# Reshaping a minibinder's interface with an Emticicia DinB-like protein

The target was a DinB-like domain-containing protein from Emticicia, possibly just one domain of it, and the binder was an 81-residue minibinder.

Target sequence: MSPTEVYPNLETIVNQYINSLDDYSDEHFFFKTNDETWSLGQMYEHLTVSSQFFFLANCVRCLEKRKGQLGGEKTHFGEQQFKYGGFPPVKLKIPDAIRGPEPVAKTREEYKSILAKILVDSQNLIEAVSNDDGSYKALQVAMGWLDAKEWYYLHEMHYRHHLRQKTELENQVIS

Starting design: MELTKKEFEDYLGSMLFFYLSDFQYHFDNYDDDDEDDKGSLKKKIGFLKVLLEIFAANPEVNKKDVKQYRAFLDYLEKKLK

Predicted structure:
Amino acid sequence: MSPTEVYPNLETIVNQYINSLDDYSDEHFFFKTNDETWSLGQMYEHLTVSSQFFFLANCVRCLEKRKGQLGGEKTHFGEQQFKYGGFPPVKLKIPDAIRGPEPVAKTREEYKSILAKILVDSQNLIEAVSNDDGSYKALQVAMGWLDAKEWYYLHEMHYRHHLRQKTELENQVIS
Amino acid sequence: MELTKKEFEDYLGSMLFFYLSDFQYHFDNYDDDDEDDKGSLKKKIGFLKVLLEIFAANPEVNKKDVKQYRAFLDYLEKKLK
Repeated sequence: MSPTEVYPNLETIVNQYINSLDDYSDEHFFFKTNDETWSLGQMYEHLTVSSQFFFLANCVRCLEKRKGQLGGEKTHFGEQQFKYGGFPPVKLKIPDAIRGPEPVAKTREEYKSILAKILVDSQNLIEAVSNDDGSYKALQVAMGWLDAKEWYYLHEMHYRHHLRQKTELENQVIS
Repeated sequence: MELTKKEFEDYLGSMLFFYLSDFQYHFDNYDDDDEDDKGSLKKKIGFLKVLLEIFAANPEVNKKDVKQYRAFLDYLEKKLK
């Protein structure tokens, strides 16, 4: 899917996350059902940090031709996921042995600002990503060597993937 | 609820996807000047290599992907030096 098609979908989805911030109290936003379940705030932290420092960062690495390589193939799994057009529809716990630090939630006002900036940065990348020839690629360990367009699309897929988790967490605090 | 064979294959592939992607996020953002951070990543790569061979023993796991994942983990480990 082209960046000009991806960005409107990303904007629609990210605005759902932004608008929902006004519907939560602080009590609901920081609530954890148990130590093994994220709060809404932790979900927002994961989304925004992954946006800035994983998905968009690797998209930019492709455009700047650094920390990657010319060419390379997707894995079979990667080919299937791009045909599907989304992340796998499952949620898994990461084993303790490989798990990084738990996300630490910021304020709802901070996420409004951060998510707005993510949309501006994503919009500003449309032309460069659209014009990129796809020759320089950055590795996604499970999907293989991906170009800027593919990393740009993964960014939207990640927000779309977490919409189910968002609904589940909301249901835990409303009822 | 029982999984179909296809759902189980998709589940194993999804497990590897989320494990490898979560690791890579931390790998991409580590502090090169922090020896404890590099040491932690080296241990995690070692664990992921073991986990990959456990998954690879299952005939339902895609063999092309296993071969590529081995190469990619070696590639990332090399970059820590």

The binder's first helix lay across the target, resting Phe17, Phe18 and Tyr19 on largely hydrophobic loops and presenting Gln24, Tyr25 and Asp28 around target Phe54. The second helix touched target Ile98, while the third covered the regions around target His76 and Trp145.

Every structure and binding effect described here was computed, not measured. Each round altered the template, the best design up to that point, and was judged against it. Residues belong to the binder unless marked as the target's.

## The third helix and the hydrophobic loops

The first round, D65P, was expected to hurt binding greatly. Asp65 had touched target His76 and hydrogen-bonded to the backbone of target His76 and Phe77, whereas the variant could not be placed reliably. Proline cannot make those side-chain bonds and tends to distort helices, either of which may explain the loss.

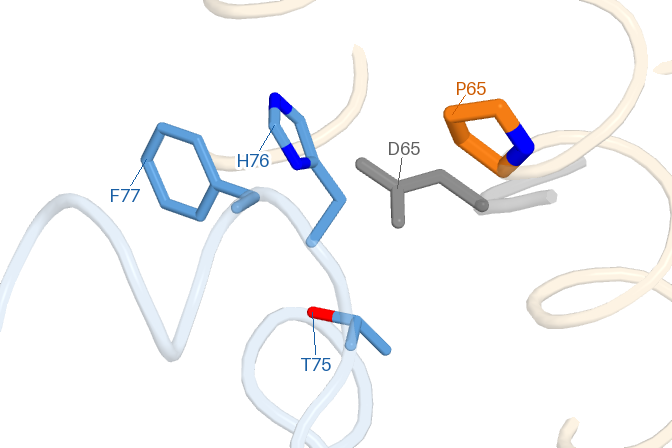
D65P near target Thr75, His76 and Phe77, with the old side chain gray, the new one orange and target residues blue. Each close-up shows one of several predicted models, with close polar atoms joined by dashes; the discussion ignores those that don't recur across predictions.

The combination F17L, Y19F, Q24E and N62K was also expected to do severe harm. The binding mode became uncertain. Phe17 had nestled among target Phe77, Phe87, Pro88, Ala142 and Met143, and Gln24 had bonded to the target backbone, but neither change could be blamed individually.

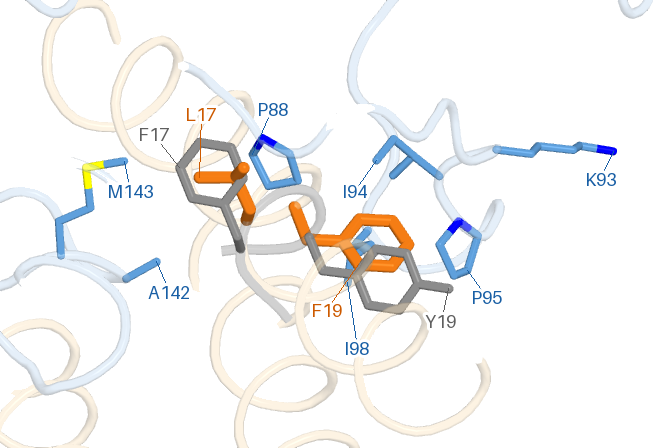
F17L and Y19F, laid onto the template's pose, near target Pro88, Ile94 and Met143.

Next came F17L, H26L, D65P and F72M, together expected to hurt badly. The smaller Leu17 no longer reached target Ala142 or Met143, and Met72 lost target Thr75, Val141 and Trp145. The hydrogen bonds from positions 26 and 65 also vanished. D65P had been damaging alone, so it may account for much of this.

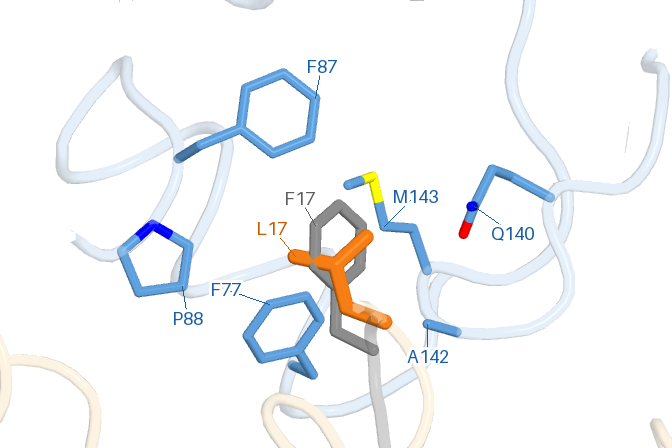
F17L among target Phe77, Phe87, Pro88, Ala142 and Met143.

Y75F, which removed just a hydroxyl, was expected to hurt. The ring still lay against target Leu139 and Trp145, so the local contacts offered no explanation, although distant His26 let go of target Gly100.

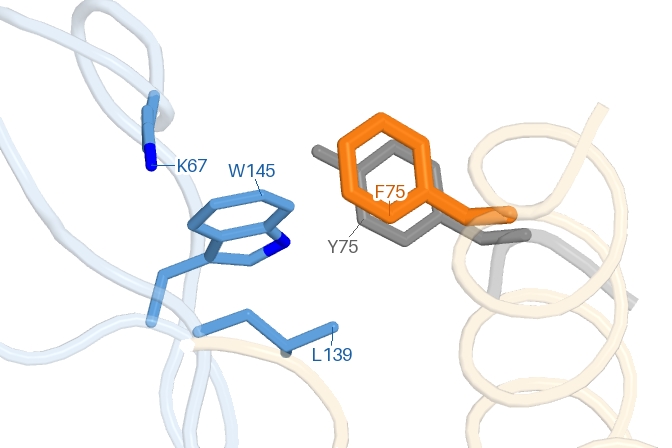
Y75F beside target Lys67, Leu139 and Trp145.

For Y19S, Y25R, H26L and K44E, the expected harm was large. Tyr19 had covered target Ile94, Pro95 and Ile98, but little Ser19 only grazed the last of these, and Glu44 gave up Lys44's contact with it. Arg25 added target Phe53, Leu26 moved to target Pro101, and the whole binder shifted. Uncovering that hydrophobic loop was a plausible cause.

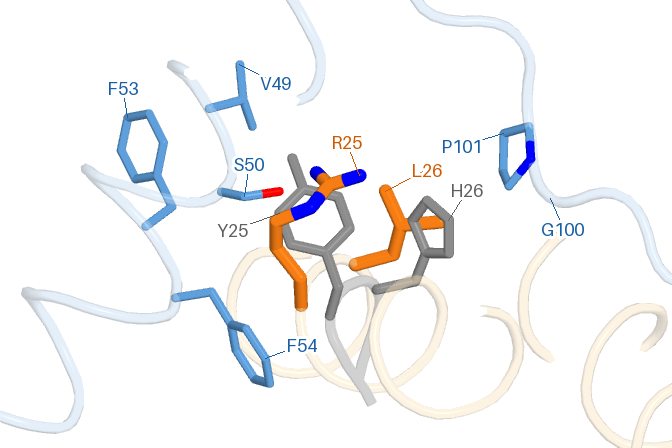
Y25R and H26L near target Val49, Phe53, Phe54, Gly100 and Pro101.

A single change, F18K, was expected to weaken binding sharply. Phenylalanine had contacted target Pro88, Val90 and His161, while lysine reached only target Leu92. A flexible, charged side chain was probably a poor substitute in these mostly nonpolar surroundings.

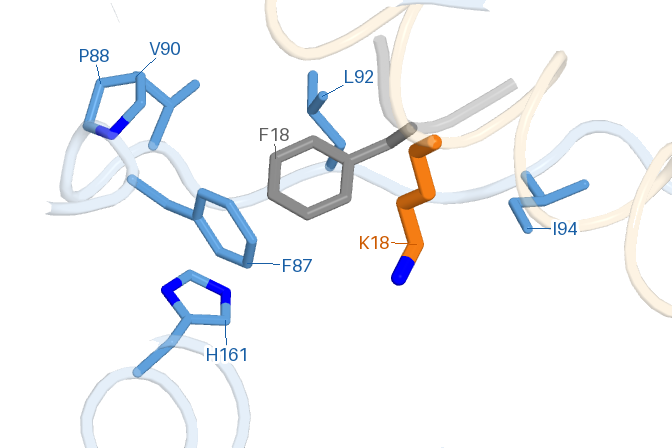
F18K near target Pro88, Val90, Leu92 and His161.

## Around target Val141 and the neighboring loops

Q24N was expected to help, and it became the template. Glutamine had hydrogen-bonded to the backbone of target Leu139 and Val141. Asparagine, one carbon shorter, kept the latter bond and the packing against target Phe54 and Val141, but lost target Gln140. Nearby, Leu76 moved from target Val141 to Leu139. The shorter amide may have seated the helix more comfortably, though the contacts alone did not explain the gain.

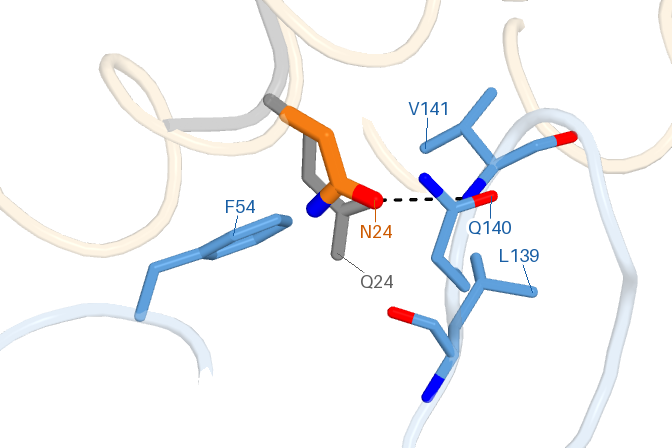
Q24N beside target Phe54, Leu139, Gln140 and Val141.

The round with F18V, Y19F, N62S and Y75H was expected to hurt substantially. Val18 and Phe19 merely brushed target Ile94, while Ser62 and His75 lost their respective partners, target His76 and Trp145. Packing thinned in several places at once, leaving no single culprit.

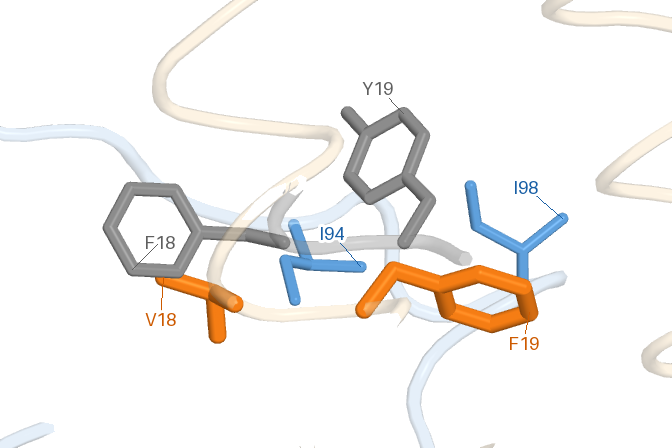
F18V and Y19F near target Ile94 and Ile98, with the old binder laid onto the new pose.

With S14G, L20G, N24K and K44V, a steep drop in affinity was expected. No dependable arrangement of the complex emerged. Leu20 had covered target Val141 and Ala142, which glycine has no side chain to do, and lysine replaced the backbone-bonding amide of Asn24. Two new glycines could also have loosened the helix.

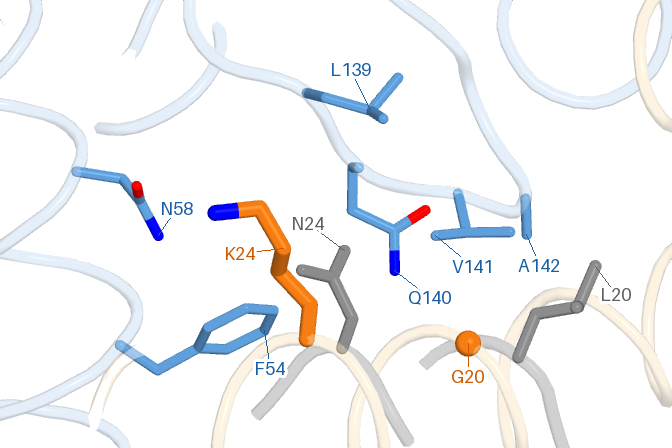
N24K and L20G near target Phe54, Val141 and Ala142.

F17E was expected to hurt heavily. Glutamate abandoned the ring's hydrophobic pocket and hydrogen-bonded to target His158. The binder moved, and Phe18 and Tyr19 lost contacts too. Burying a charge is costly, which likely made the original placement unfavorable.

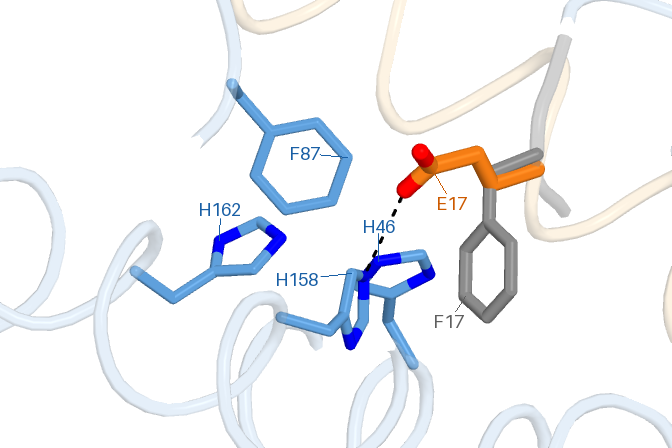
F17E near target His46, Phe87, His158 and His162, with the old binder laid onto the new pose.

## The helical face around target Phe54

F18I, Y19F, Y25E and Q68L were together expected to make little difference, so the template stayed. Ile18 kept only target Leu92, and Phe19 lost target Ile98. Glu25 gained a hydrogen bond to target Ser50, while Leu68 traded a backbone bond to target Lys74 for contact with target Glu73. Gains and losses may have canceled.

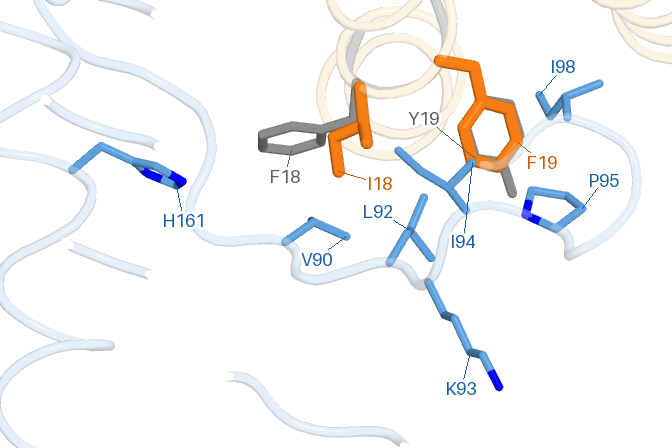
F18I and Y19F near target Val90, Leu92, Ile94 and Ile98.

D28T was expected to hurt. Aspartate had formed a hydrogen bond to target Asn58 and a salt bridge with target Arg61. Threonine still touched target Phe54, but a backbone hydrogen bond to the arginine was its only polar link. Losing the complementary charge was the likely cost.

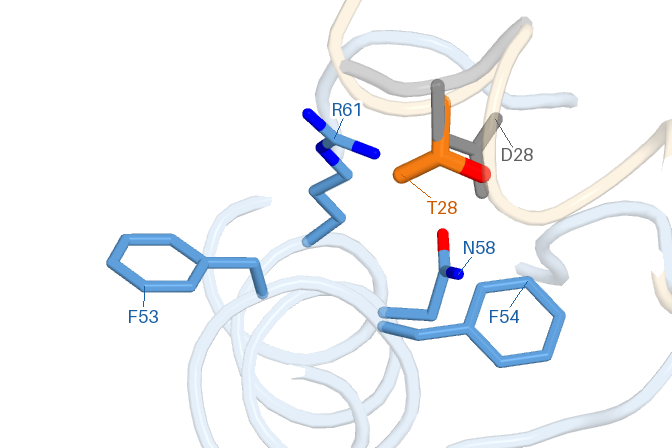
D28T beside target Phe53, Phe54, Asn58 and Arg61.

The set Y25E, H26Q, N29R and K43E was expected to improve binding, and all four changes entered the template. Glu25 hydrogen-bonded to target Ser50, while Arg29 exchanged a backbone bond to target Phe53 for packing on that residue and on target Val49, which Tyr25 had covered. Gln26 bonded to the backbone of target Ile98, where His26 had by then lacked a stable partner.

Glu43 made no lasting contact, but neighboring Lys44 gained a bond to the backbone of target Arg99. The added polar links may have secured this end of the interface, though no one change could take the credit.

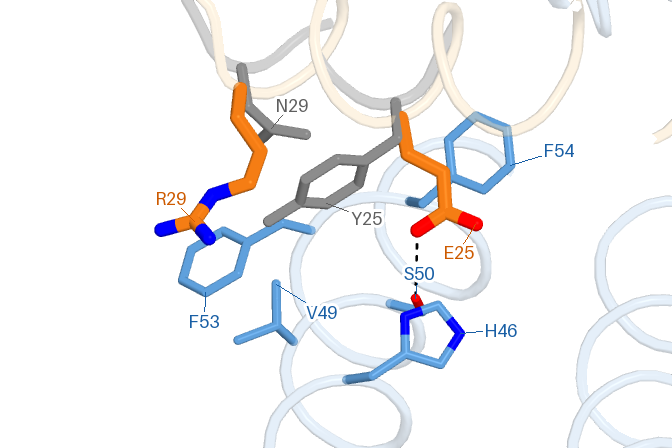
Y25E and N29R near target Val49, Ser50, Phe53 and Phe54.

## The aromatic contacts of the first and third helices

L3M, G13A, F17Y and S21T were expected to leave binding about the same, and were not kept. Tyr17 retained the pocket contacts except target Pro88, suggesting that another aromatic ring could fit. Ala13 met target Phe77, and Thr21 preserved the hydrogen bond to target Gln140 while reaching target Phe54. Met3 stayed clear of the interface.

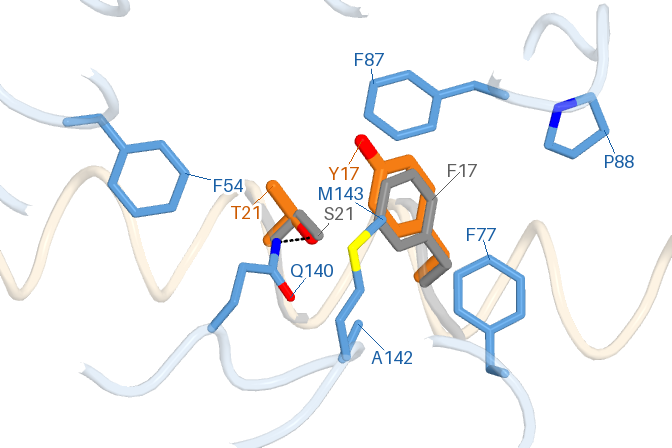
F17Y and S21T near target Phe54, Phe77, Phe87 and Gln140.

Little effect was likewise expected from G13D, F47I, Y69R and F72A, which were also set aside. Ile47 still lay on target Ala97 and Ile98, Arg69 kept the backbone bond to target Ala142, and Asp13 touched target Phe77. Ala72 lost target Thr75, Gly144 and Trp145. Either that ring mattered less than its broad contact suggested, or the other changes compensated.

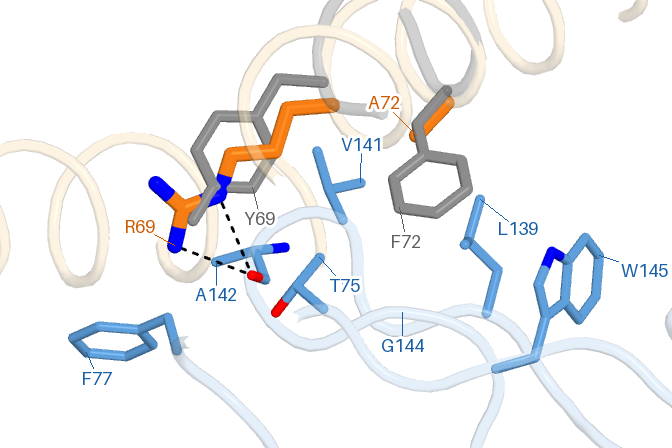
F72A and Y69R near target Thr75, Leu139, Ala142 and Trp145.

Combining F17K, N62F, D65S and Q68Y was expected to hurt severely. The variant had no trustworthy placement. It put a charge at the pocket position and replaced the backbone-bonding Asp65 and Gln68, echoing the earlier single-change losses at positions 17 and 65.

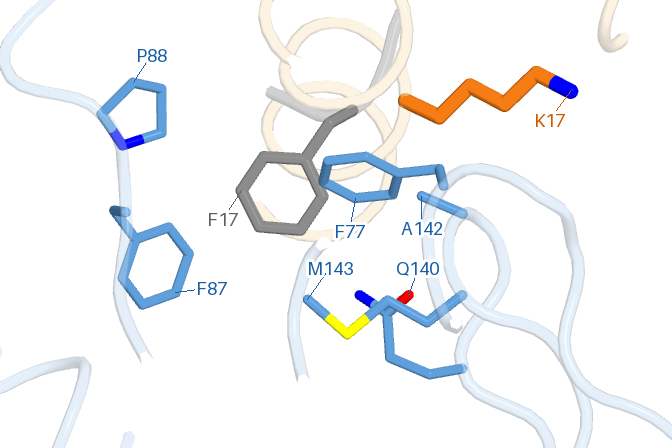
F17K near target Phe77, Phe87, Ala142 and Met143.

Y11L was expected to be roughly neutral, and the template kept its tyrosine. Leucine only skimmed target Leu92, on which the ring had rested, suggesting that this contact contributed little.

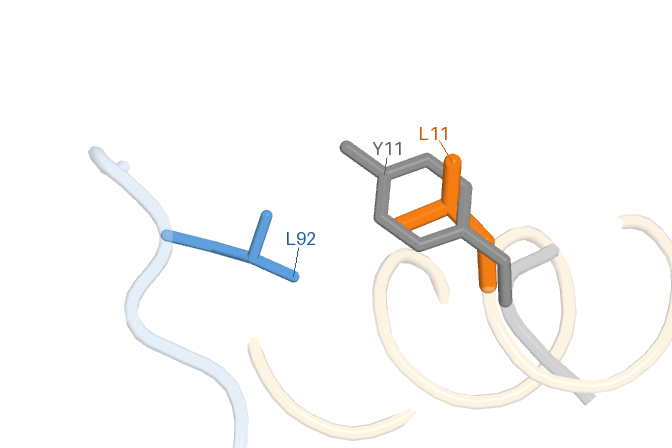
Y11L beside target Leu92.

Y19F alone was expected neither to help nor to hurt, and was not adopted. Phenylalanine preserved the packing on target Ile94, Pro95 and Ile98, so the hydroxyl appeared dispensable. This made Y19F an unlikely sole cause of the earlier combined losses.

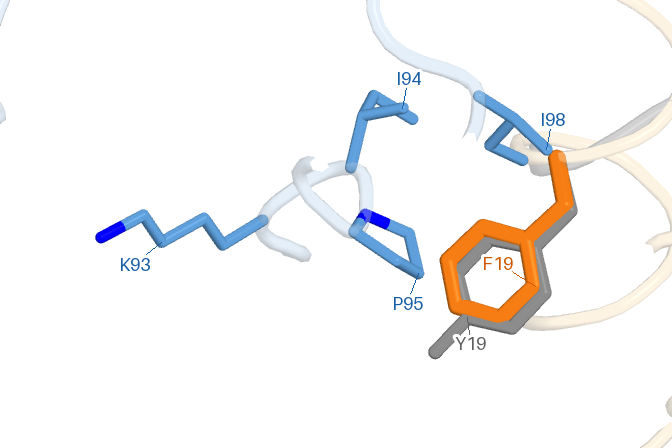
Y19F near target Ile94, Pro95 and Ile98.

## What the predictions favor

The best design carried Q24N, Y25E, H26Q, N29R and K43E. It had a confidently modelled interface and was expected to bind far better than the starting design.

Final design: MELTKKEFEDYLGSMLFFYLSDFNEQFDRYDDDDEDDKGSLKEKIGFLKVLLEIFAANPEVNKKDVKQYRAFLDYLEKKLK

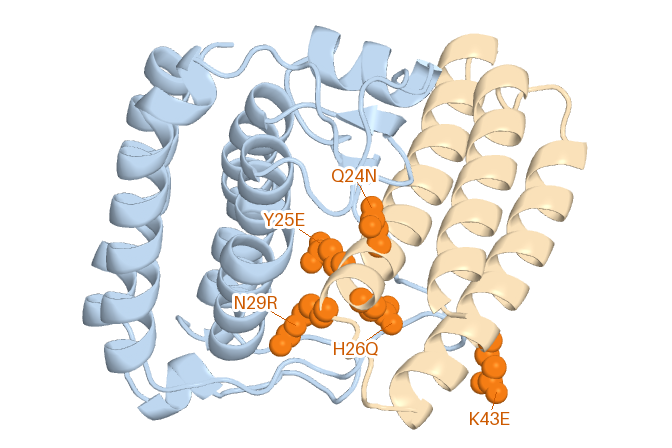
The final complex, with the target pale blue, the binder pale orange and the side chains that differ from the start as orange spheres.

The predictions favored a hydrophobic center on the first helix: an aromatic ring at 17 for the pocket around target Phe77 and Phe87, phenylalanine at 18 near target Val90, and tyrosine or phenylalanine at 19 over target Ile94 and Ile98. Isoleucine at 18 was tolerated in one combination.

Around that center, they favored well-placed polar groups: asparagine at 24 for the backbone of target Val141, aspartate at 28 for target Arg61, and Glu25, Gln26, Arg29 and Glu43 as a set. On the third helix, they supported keeping Asp65 and Tyr75, while positions 11, 47, 69 and 72 appeared more forgiving, the last three only in combination.

The changes to avoid, by these predictions, were charges at 17 or 18, proline at 65, loss of the charge at 28 or the hydroxyl at 75, and shrinking several of the first helix's hydrophobic contacts at once.